This site on a bacterial type II toxin-antitoxin system HicA family toxin poses a problem of mixed chemistry. Nonpolar helix side chains lie among charged ones, beside a loop with exposed backbone, so a binder has to cover greasy surface without stranding polar groups. The binder here is a nanobody. All structures and binding effects below are computed, and none comes from experiment.

Target sequence: MGDEYLLARMMRSKAGWGQADLERLYLSFGFDKREGGKHSVYVHPADPRQLRATVARHTSLPTGYVQTAIRLIRLLKEIQSESDP

Starting nanobody: EVQLVESGGGLVKPGGSLRLSCAASGFRRRIVAMAWFRQAPGKEREFVSAIWWNGNENYADSVKGRFTISRDNAKNSLYLQMNSLRAEDTAVYYCAAANNLRYAGLRPSGFAYWGQGTLVTVSS

Predicted complex (target, then binder):
Amino acid sequence: MGDEYLLARMMRSKAGWGQADLERLYLSFGFDKREGGKHSVYVHPADPRQLRATVARHTSLPTGYVQTAIRLIRLLKEIQSESDP
Amino acid sequence: EVQLVESGGGLVKPGGSLRLSCAASGFRRRIVAMAWFRQAPGKEREFVSAIWWNGNENYADSVKGRFTISRDNAKNSLYLQMNSLRAEDTAVYYCAAANNLRYAGLRPSGFAYWGQGTLVTVSS
Repeated sequence: MGDEYLLARMMRSKAGWGQADLERLYLSFGFDKREGGKHSVYVHPADPRQLRATVARHTSLPTGYVQTAIRLIRLLKEIQSESDP
Repeated sequence: EVQLVESGGGLVKPGGSLRLSCAASGFRRRIVAMAWFRQAPGKEREFVSAIWWNGNENYADSVKGRFTISRDNAKNSLYLQMNSLRAEDTAVYYCAAANNLRYAGLRPSGFAYWGQGTLVTVSS
């Protein structure tokens, strides 16, 4: 659960990733996929307004998509850390 | 040591109502989500409803407007009010809890703790 290897690889190099890679990452961290036009939408059910991203359906994406995924997963981990005793 | 115990299942006619309960005990870590799942014979366990630590609620499309999830912090219990029941709601209903937000979602794999289930039968 939670593909930490994939996350670490993306953090080391943000280029060369596509929609399928980001989908694998998001789904592994509990996000759900929603369909939308020319984009896929990934939302975390705990907070769909704050924990959401849209991803273009391409095999190679601008690095901003990867940076967004890293930011959302870090936020998820920060929330978890605040909830732990 | 962690236990989730469901109750309130039974036989009910279409259009009827039923209230499921889940008593939770033995938790030493913060629970970030509690949920109801159901499993009909020959089918995979499917999501019904969840409630998160921040009060957010989720419902499967098939139950929206008919089912209501709630918690009672004083009794440490989870509830599912099921109204306007239909034959397709027939299933074993499971209470589940998650303690890891990084894995928790609307899929069974995100939940570490499970009850044994309570049978709901909707039949004429």

Numbering is sequential along each chain and follows no antibody scheme. At the start, the binder's CDR2 meets the target loop from His44 to Ala46, CDR1 reaches target Ser83, and CDR3 spans the target's N-terminus, that loop and the helices. Each variant is made from the incumbent, the best design so far.

G110I adds a branched side chain in CDR3, where the glycine has no steady target contact. By the model's reckoning, this variant is a far stronger binder than the start, and it becomes the incumbent. Ile110 only grazes target Met1, Leu27 and Ser28, but binder Arg102 gains packing against target Phe29 and Leu76, and binder Trp53 against target Ser83. The benefit may therefore be indirect, through a reseating of the loops.

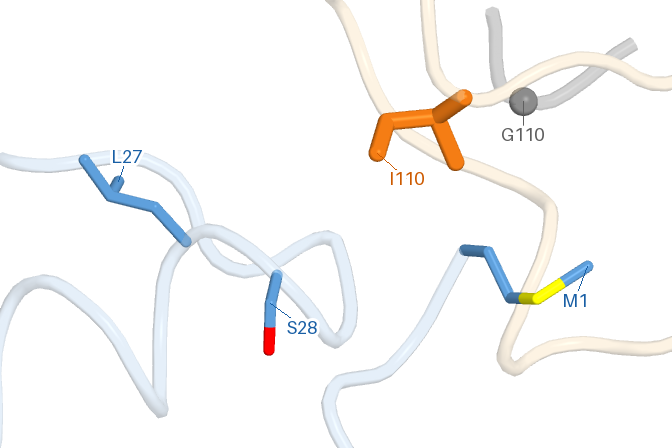
G110I beside target Met1, Leu27 and Ser28, with the old residue gray, the new one orange and the target's residues blue. Throughout, dashed lines are the polar contacts of just the one model drawn; some don't hold up in repeat predictions, and the text doesn't count them.

R102V removes a CDR3 arginine that forms a salt bridge with target Glu4 and lies against Phe29, Leu76 and the like-charged Lys77. The predicted effect on binding is unfavorable, and the incumbent stays. Valine keeps target Phe29 and Lys77 but gives up Glu4 and Leu76, while binder Arg30 and Leu101 lose hydrogen bonds. In this background, those losses seem to outweigh any relief from charge repulsion.

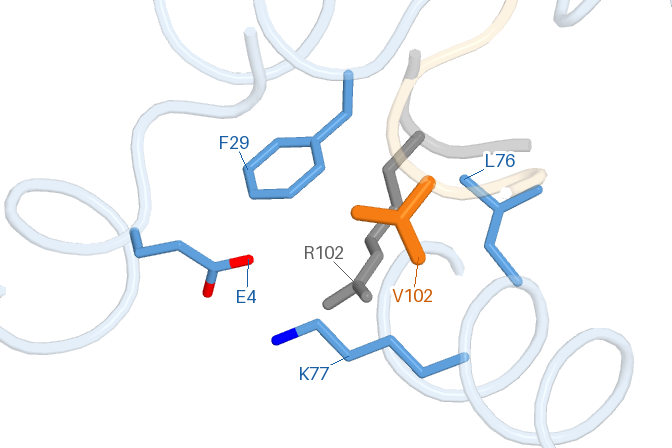
R102V with target Glu4, Phe29, Leu76 and Lys77.

R28T shortens and neutralizes a CDR1 residue that has no lasting contact with the target. With it, the modelled association seems to deteriorate sharply, and the variant is set aside. No reliable bound arrangement emerges, a result the contacts do not explain.

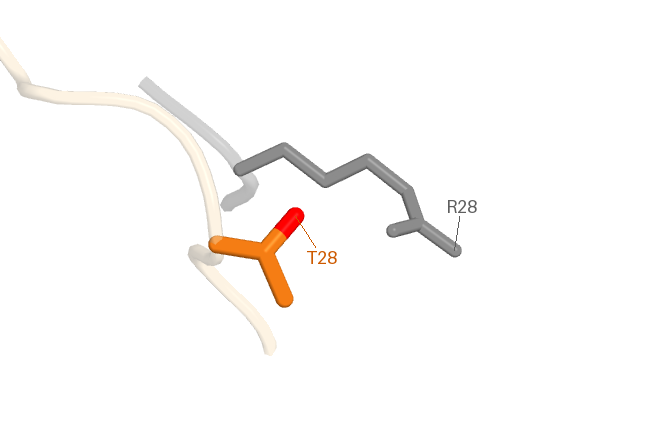
R28T, with no target residue near enough to draw.

R30I, R102K, G105V and L106F come together. In CDR1, Arg30 bonds to the backbone of target Ser83 and touches Pro85. In CDR3, Arg102 pairs with target Glu4, Gly105 skims target Gly30 and Pro45, and Leu106 rests on target Asp32 and Pro45. The model rates this variant a far weaker binder than the incumbent and cannot place it with confidence. Added bulk near target Pro45 could be responsible, but no mutation is isolated.

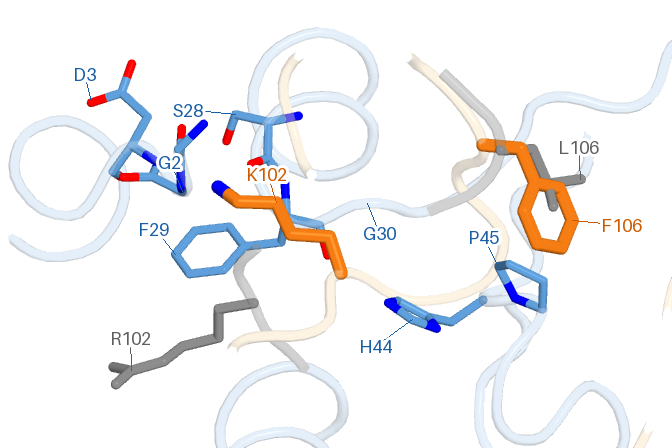
R102K and L106F, overlaid on the incumbent's pose, near target Met1, Phe29, Gly30, His44 and Pro45.

R29K in CDR1 accompanies N100M, Y103R and G105A in CDR3. Binder Arg29 forms a salt bridge with target Asp84, Asn100 brushes target Gln80, Tyr103 leans on target Met1, and Gly105 skims target Gly30 and Pro45. The computed effect is strongly unfavorable, and none is kept. The binding geometry becomes uncertain, leaving a disturbed salt bridge, lost aromatic packing and an altered loop shape all as possible causes.

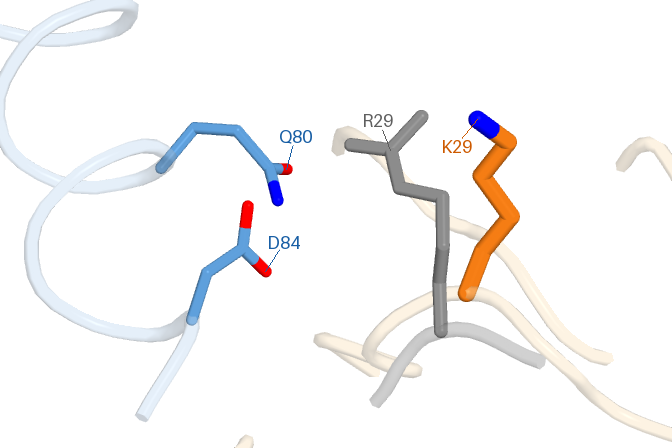
R29K, overlaid on the incumbent's pose, with target Gln80 and Asp84.

R28T and R102V return, now with E57I in CDR2 and the reversion I110G. Binder Arg28 and Glu57 have no steady target contacts, Arg102 has its salt bridge and helix packing, and Ile110 touches the target only lightly. With these mutations, the predicted association seems to improve, and all four pass into the new incumbent. Val102 sits against target Phe29, Lys77 and Gln80, while the other new residues make no steady contact. Binder Asn56 gains packing on target Ala46, and binder Asn58 a hydrogen bond to the backbone of target Pro45. R28T and R102V each fare poorly alone, so context evidently matters, although E57I is never tested separately and cannot take the credit.

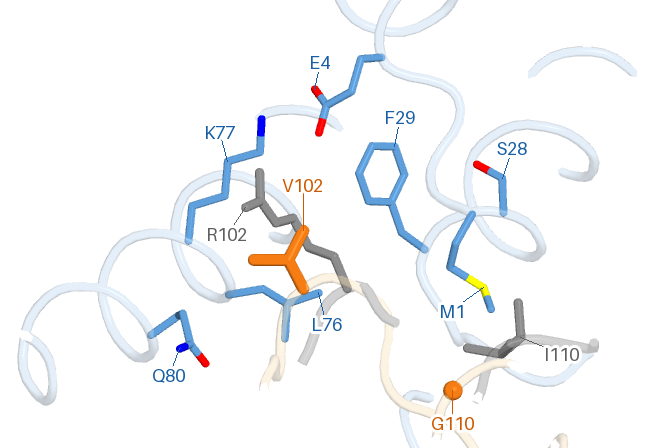
R102V and I110G with target Met1, Glu4, Ser28, Phe29, Leu76, Lys77 and Gln80.

N99L, N100L, L101S and G110I all fall in CDR3. Binder Asn99 and Leu101 bond through their backbones to target Gln80, which Asn100 brushes. Leu101 also covers target Leu76 and Ile79, while binder Gly110 has no steady partner. By the model's reckoning, the variant binds far more weakly than the incumbent. It has no dependable pose. Putting a small, polar serine over a nonpolar patch is a plausible cause, though the other mutations may contribute.

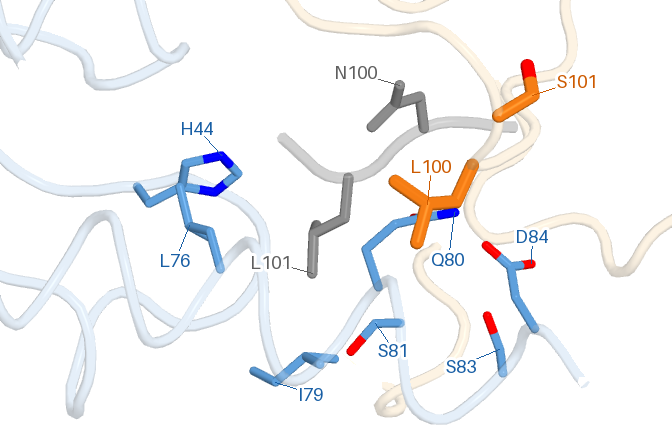
L101S and N100L, overlaid on the incumbent's pose, near target His44, Leu76, Ile79 and Gln80.

W52F shrinks the CDR2 aromatic that lies across target His44, Pro45 and Ala46. For predicted binding, the mutation is highly unfavorable, and tryptophan stays. The model finds no convincing complex, which suggests that a single ring cannot replace the broad indole against this loop.

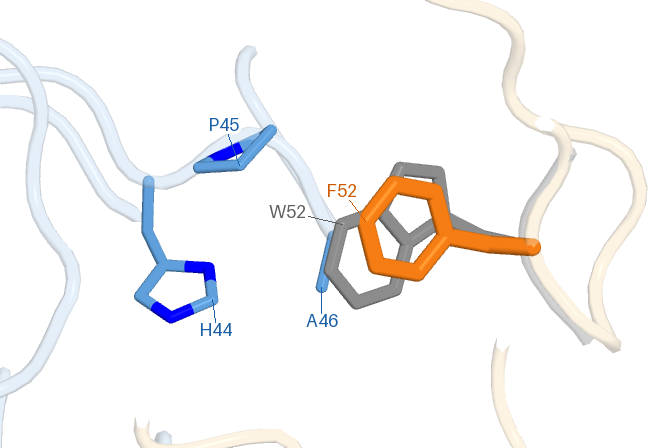
W52F with target His44, Pro45 and Ala46.

N100E puts a longer, acidic side chain where the binder's asparagine just reaches target Gln80. The computed association seems to deteriorate greatly, so the incumbent stands. No trustworthy pose is available to interpret. The asparagine may help shape CDR3, and a negative charge near target Asp84 could add a penalty.

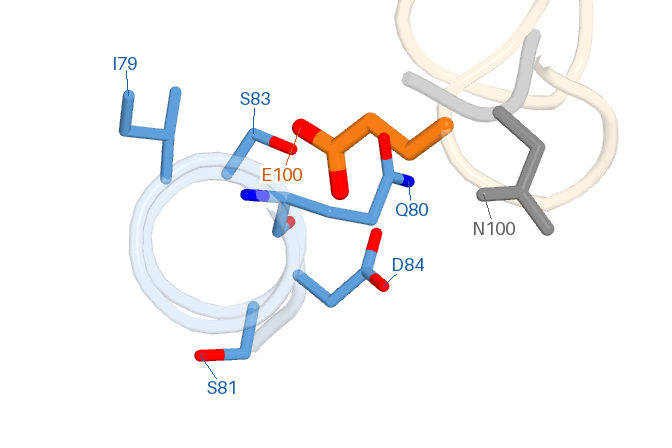
N100E, overlaid on the incumbent's pose, with target Ile79, Gln80, Ser81, Ser83 and Asp84.

N54Y and N56R in CDR2 join Y103M and G110V in CDR3. Binder Asn54 bonds to the backbone of target Ala46, against which Asn56 rests. Binder Tyr103 covers target Met1, Gly2 and Phe29 and bonds to Glu4, while binder Gly110 has no steady contact. This variant is predicted to be a far weaker binder than the incumbent. Its placement is unresolved, and lost hydrogen bonds cannot be separated from crowding as explanations.

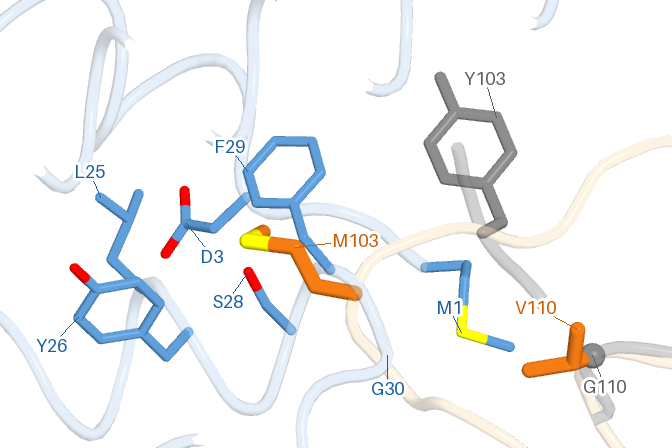
Y103M and G110V, overlaid on the incumbent's pose, near target Met1, Asp3, Ser28, Phe29 and Gly30.

V102M lengthens the CDR3 side chain seated against target Phe29, Lys77 and Gln80. The modelled effect is unfavorable, and valine is retained. Methionine keeps those partners and adds target Leu76, but binder Tyr103 loses target Gly2 and Glu4, and the backbone bond to target His44 passes from binder Ala104 to Leu101. The extra reach apparently comes at the cost of displacing neighbors.

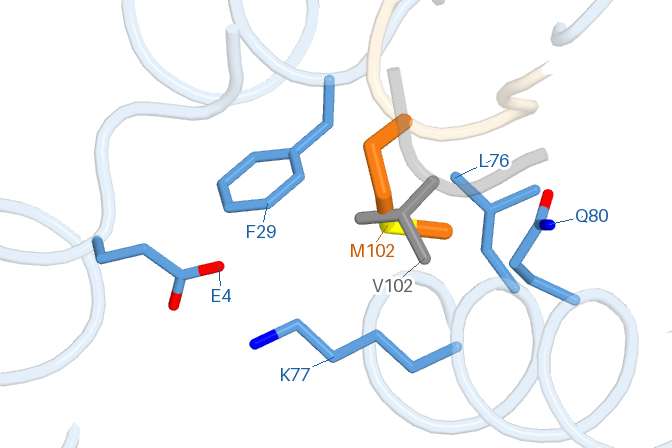
V102M with target Glu4, Phe29, Leu76, Lys77 and Gln80.

N99T alters a CDR3 residue whose backbone bonds to target Gln80. With it, the predicted association seems to improve, and this variant becomes the incumbent. Threonine keeps the same bond, and no other contact changes. Its small, branched side chain may steady the loop, but the contacts themselves offer no explanation.

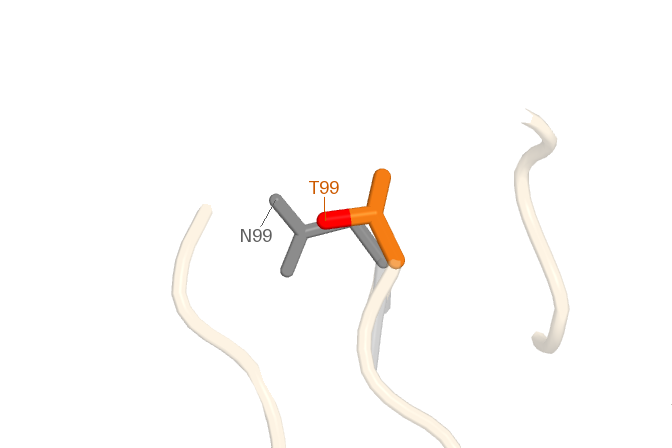
N99T, with no target residue within drawing range.

W53Y, N56V and N58Y in CDR2 are combined with V102R in CDR3. Binder Trp53 spans target Ala46 and Ile79, both asparagines bond to the backbone of target Pro45, and Val102 meets target Phe29, Lys77 and Gln80. The model judges the variant a much weaker binder than the incumbent and settles on no pose. Losing the amides that engage the target loop may matter, though the blame cannot be apportioned.

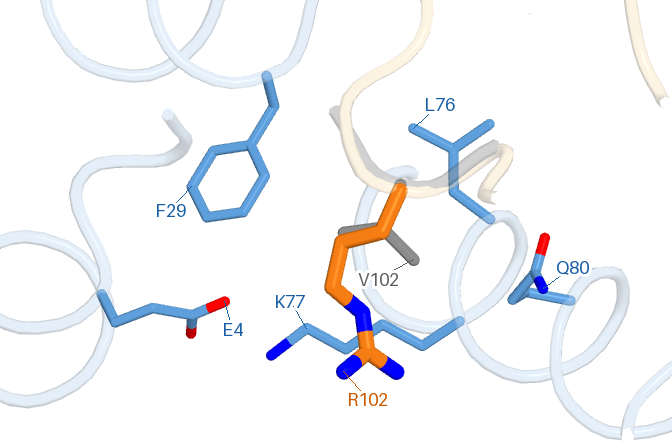
V102R, overlaid on the incumbent's pose, with target Glu4, Phe29, Leu76, Lys77 and Gln80.

T99Y installs a large aromatic where the binder's threonine contacts target Gln80 through its backbone. The predicted effect is strongly unfavorable, so threonine stays. The backbone bond survives, but binder Tyr103 loses its hydrogen bond to target Glu4 and its packing on Phe29. Position 99 probably needs a compact residue to keep the rest of CDR3 seated.

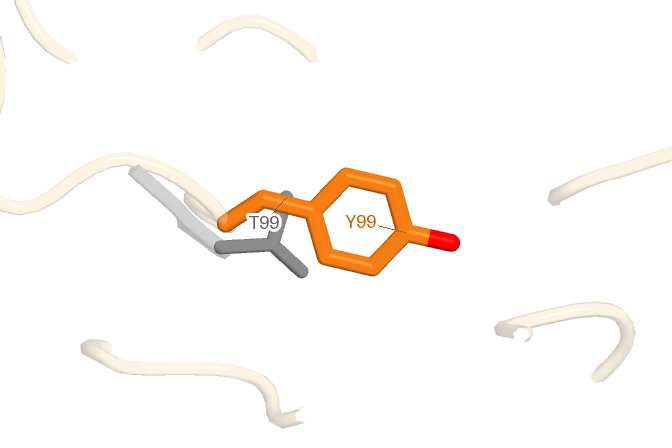
T99Y, with no target residue close enough to show.

R30Y and V32F in CDR1 come with Y103L and S109F in CDR3. Binder Arg30 bonds to target Ser83, Val32 grazes target Gln80, Tyr103 engages the target's N-terminus and Phe29, and Ser109 brushes target Met1. The modelled association seems to deteriorate severely, and none is carried forward. No credible pose results. The new rings may crowd the interface, or the tyrosine's contacts may be missed.

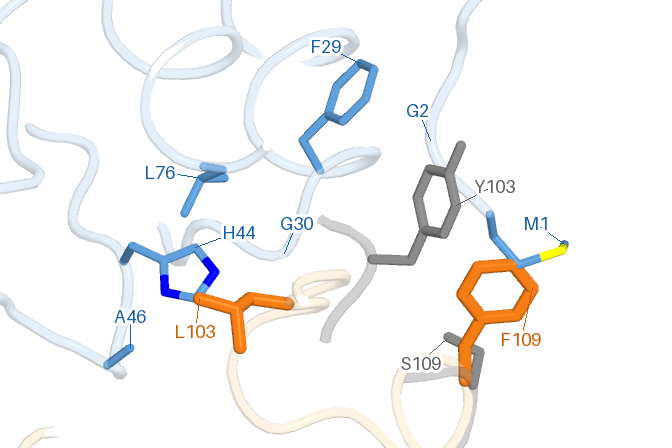
Y103L and S109F, overlaid on the incumbent's pose, near target Met1, Gly2, Phe29, Gly30 and His44.

N56L replaces a CDR2 amide that bonds to the backbone of target Pro45 and rests on Ala46. By the model's reckoning, this variant is a far weaker binder than the incumbent. Leucine touches target Pro48 instead, and binder Asn58 loses its packing on target Pro45. Leucine's side chain is similar in size but cannot form hydrogen bonds, so polarity is probably what this position needs.

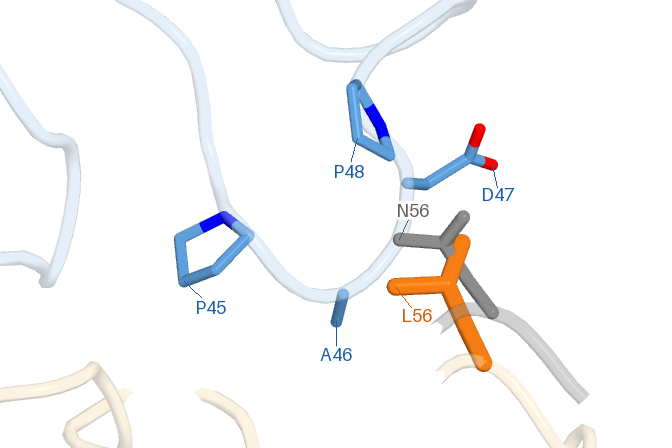
N56L with target Pro45, Ala46, Asp47 and Pro48.

W52Y puts a phenol in place of the binder indole covering target His44, Pro45 and Ala46. The computed effect is very unfavorable, and the incumbent remains. Tyrosine keeps Pro45 and Ala46 but loses His44, while binder Trp53 and Asn56 come away from target Ala46. Together with W52F, this suggests that the loop needs tryptophan's full surface.

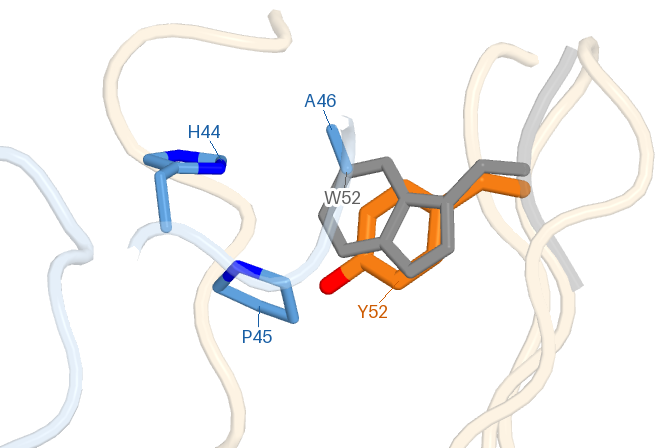
W52Y with target His44, Pro45 and Ala46.

N100T introduces a branched hydroxyl side chain where the CDR3 asparagine lightly touches target Gln80. The predicted association seems to deteriorate steeply, and asparagine is kept. Threonine actually gains a hydrogen bond to Gln80, so the contacts do not account for the result. As with N100E, a role for asparagine in loop shape is a reasonable inference.

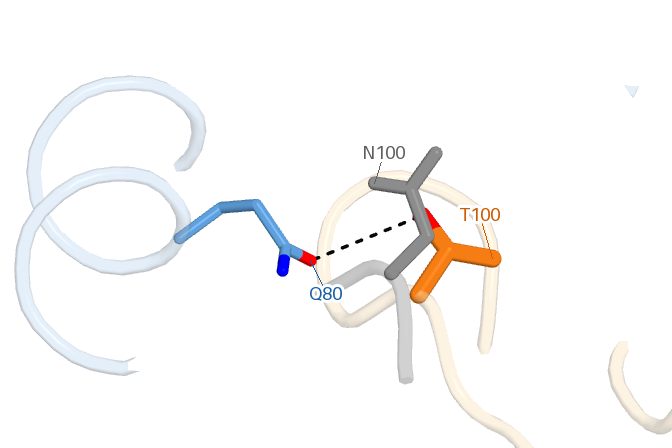
N100T with target Gln80.

The best design of the series is the N99T variant, which differs from the start by R28T, E57I, N99T and R102V. It is predicted to bind far better than the start, and its interface is modelled with confidence.

Final nanobody: EVQLVESGGGLVKPGGSLRLSCAASGFTRRIVAMAWFRQAPGKEREFVSAIWWNGNINYADSVKGRFTISRDNAKNSLYLQMNSLRAEDTAVYYCAAATNLVYAGLRPSGFAYWGQGTLVTVSS

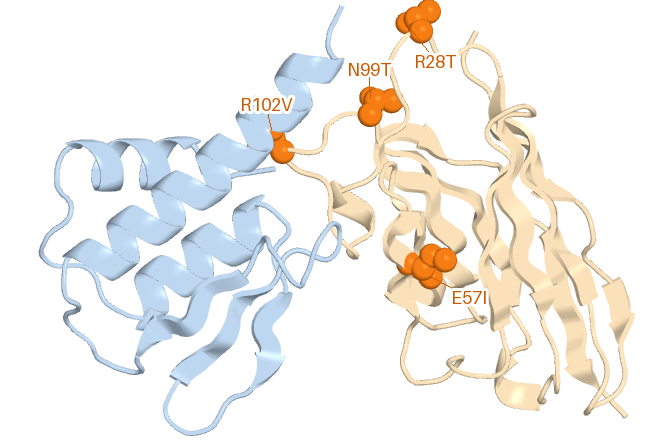
The whole final complex, with the target pale blue, the binder pale orange and the side chains that differ from the start as orange spheres.

Against the target loop from His44 to Ala46, the predictions favor broad aromatic cover with small hydrogen-bonding neighbors. Single mutations support binder Trp52 and Asn56, whereas Trp53, Asn54 and Asn58 are tested only in groups. Against the target helices, the favored design uses aliphatic side chains: binder Leu101 on target Leu76 and Ile79, and binder Val102 on target Phe29, Lys77 and Gln80. Valine outranks methionine there, but its standing against arginine may depend on the background. Around this core, binder Tyr103 covers the target's N-terminus and bonds to Glu4, while binder Arg29, Arg30 and Arg107 meet target Asp84, Ser83 and Asp32, respectively.

The predictions also favor threonine at binder position 99 and asparagine at 100, probably for loop shape. They argue against a smaller ring at 52, a nonpolar residue at 56 and a bulky one at 99. They also caution against treating a residue with little target contact as free to change, or an added contact as a sure gain.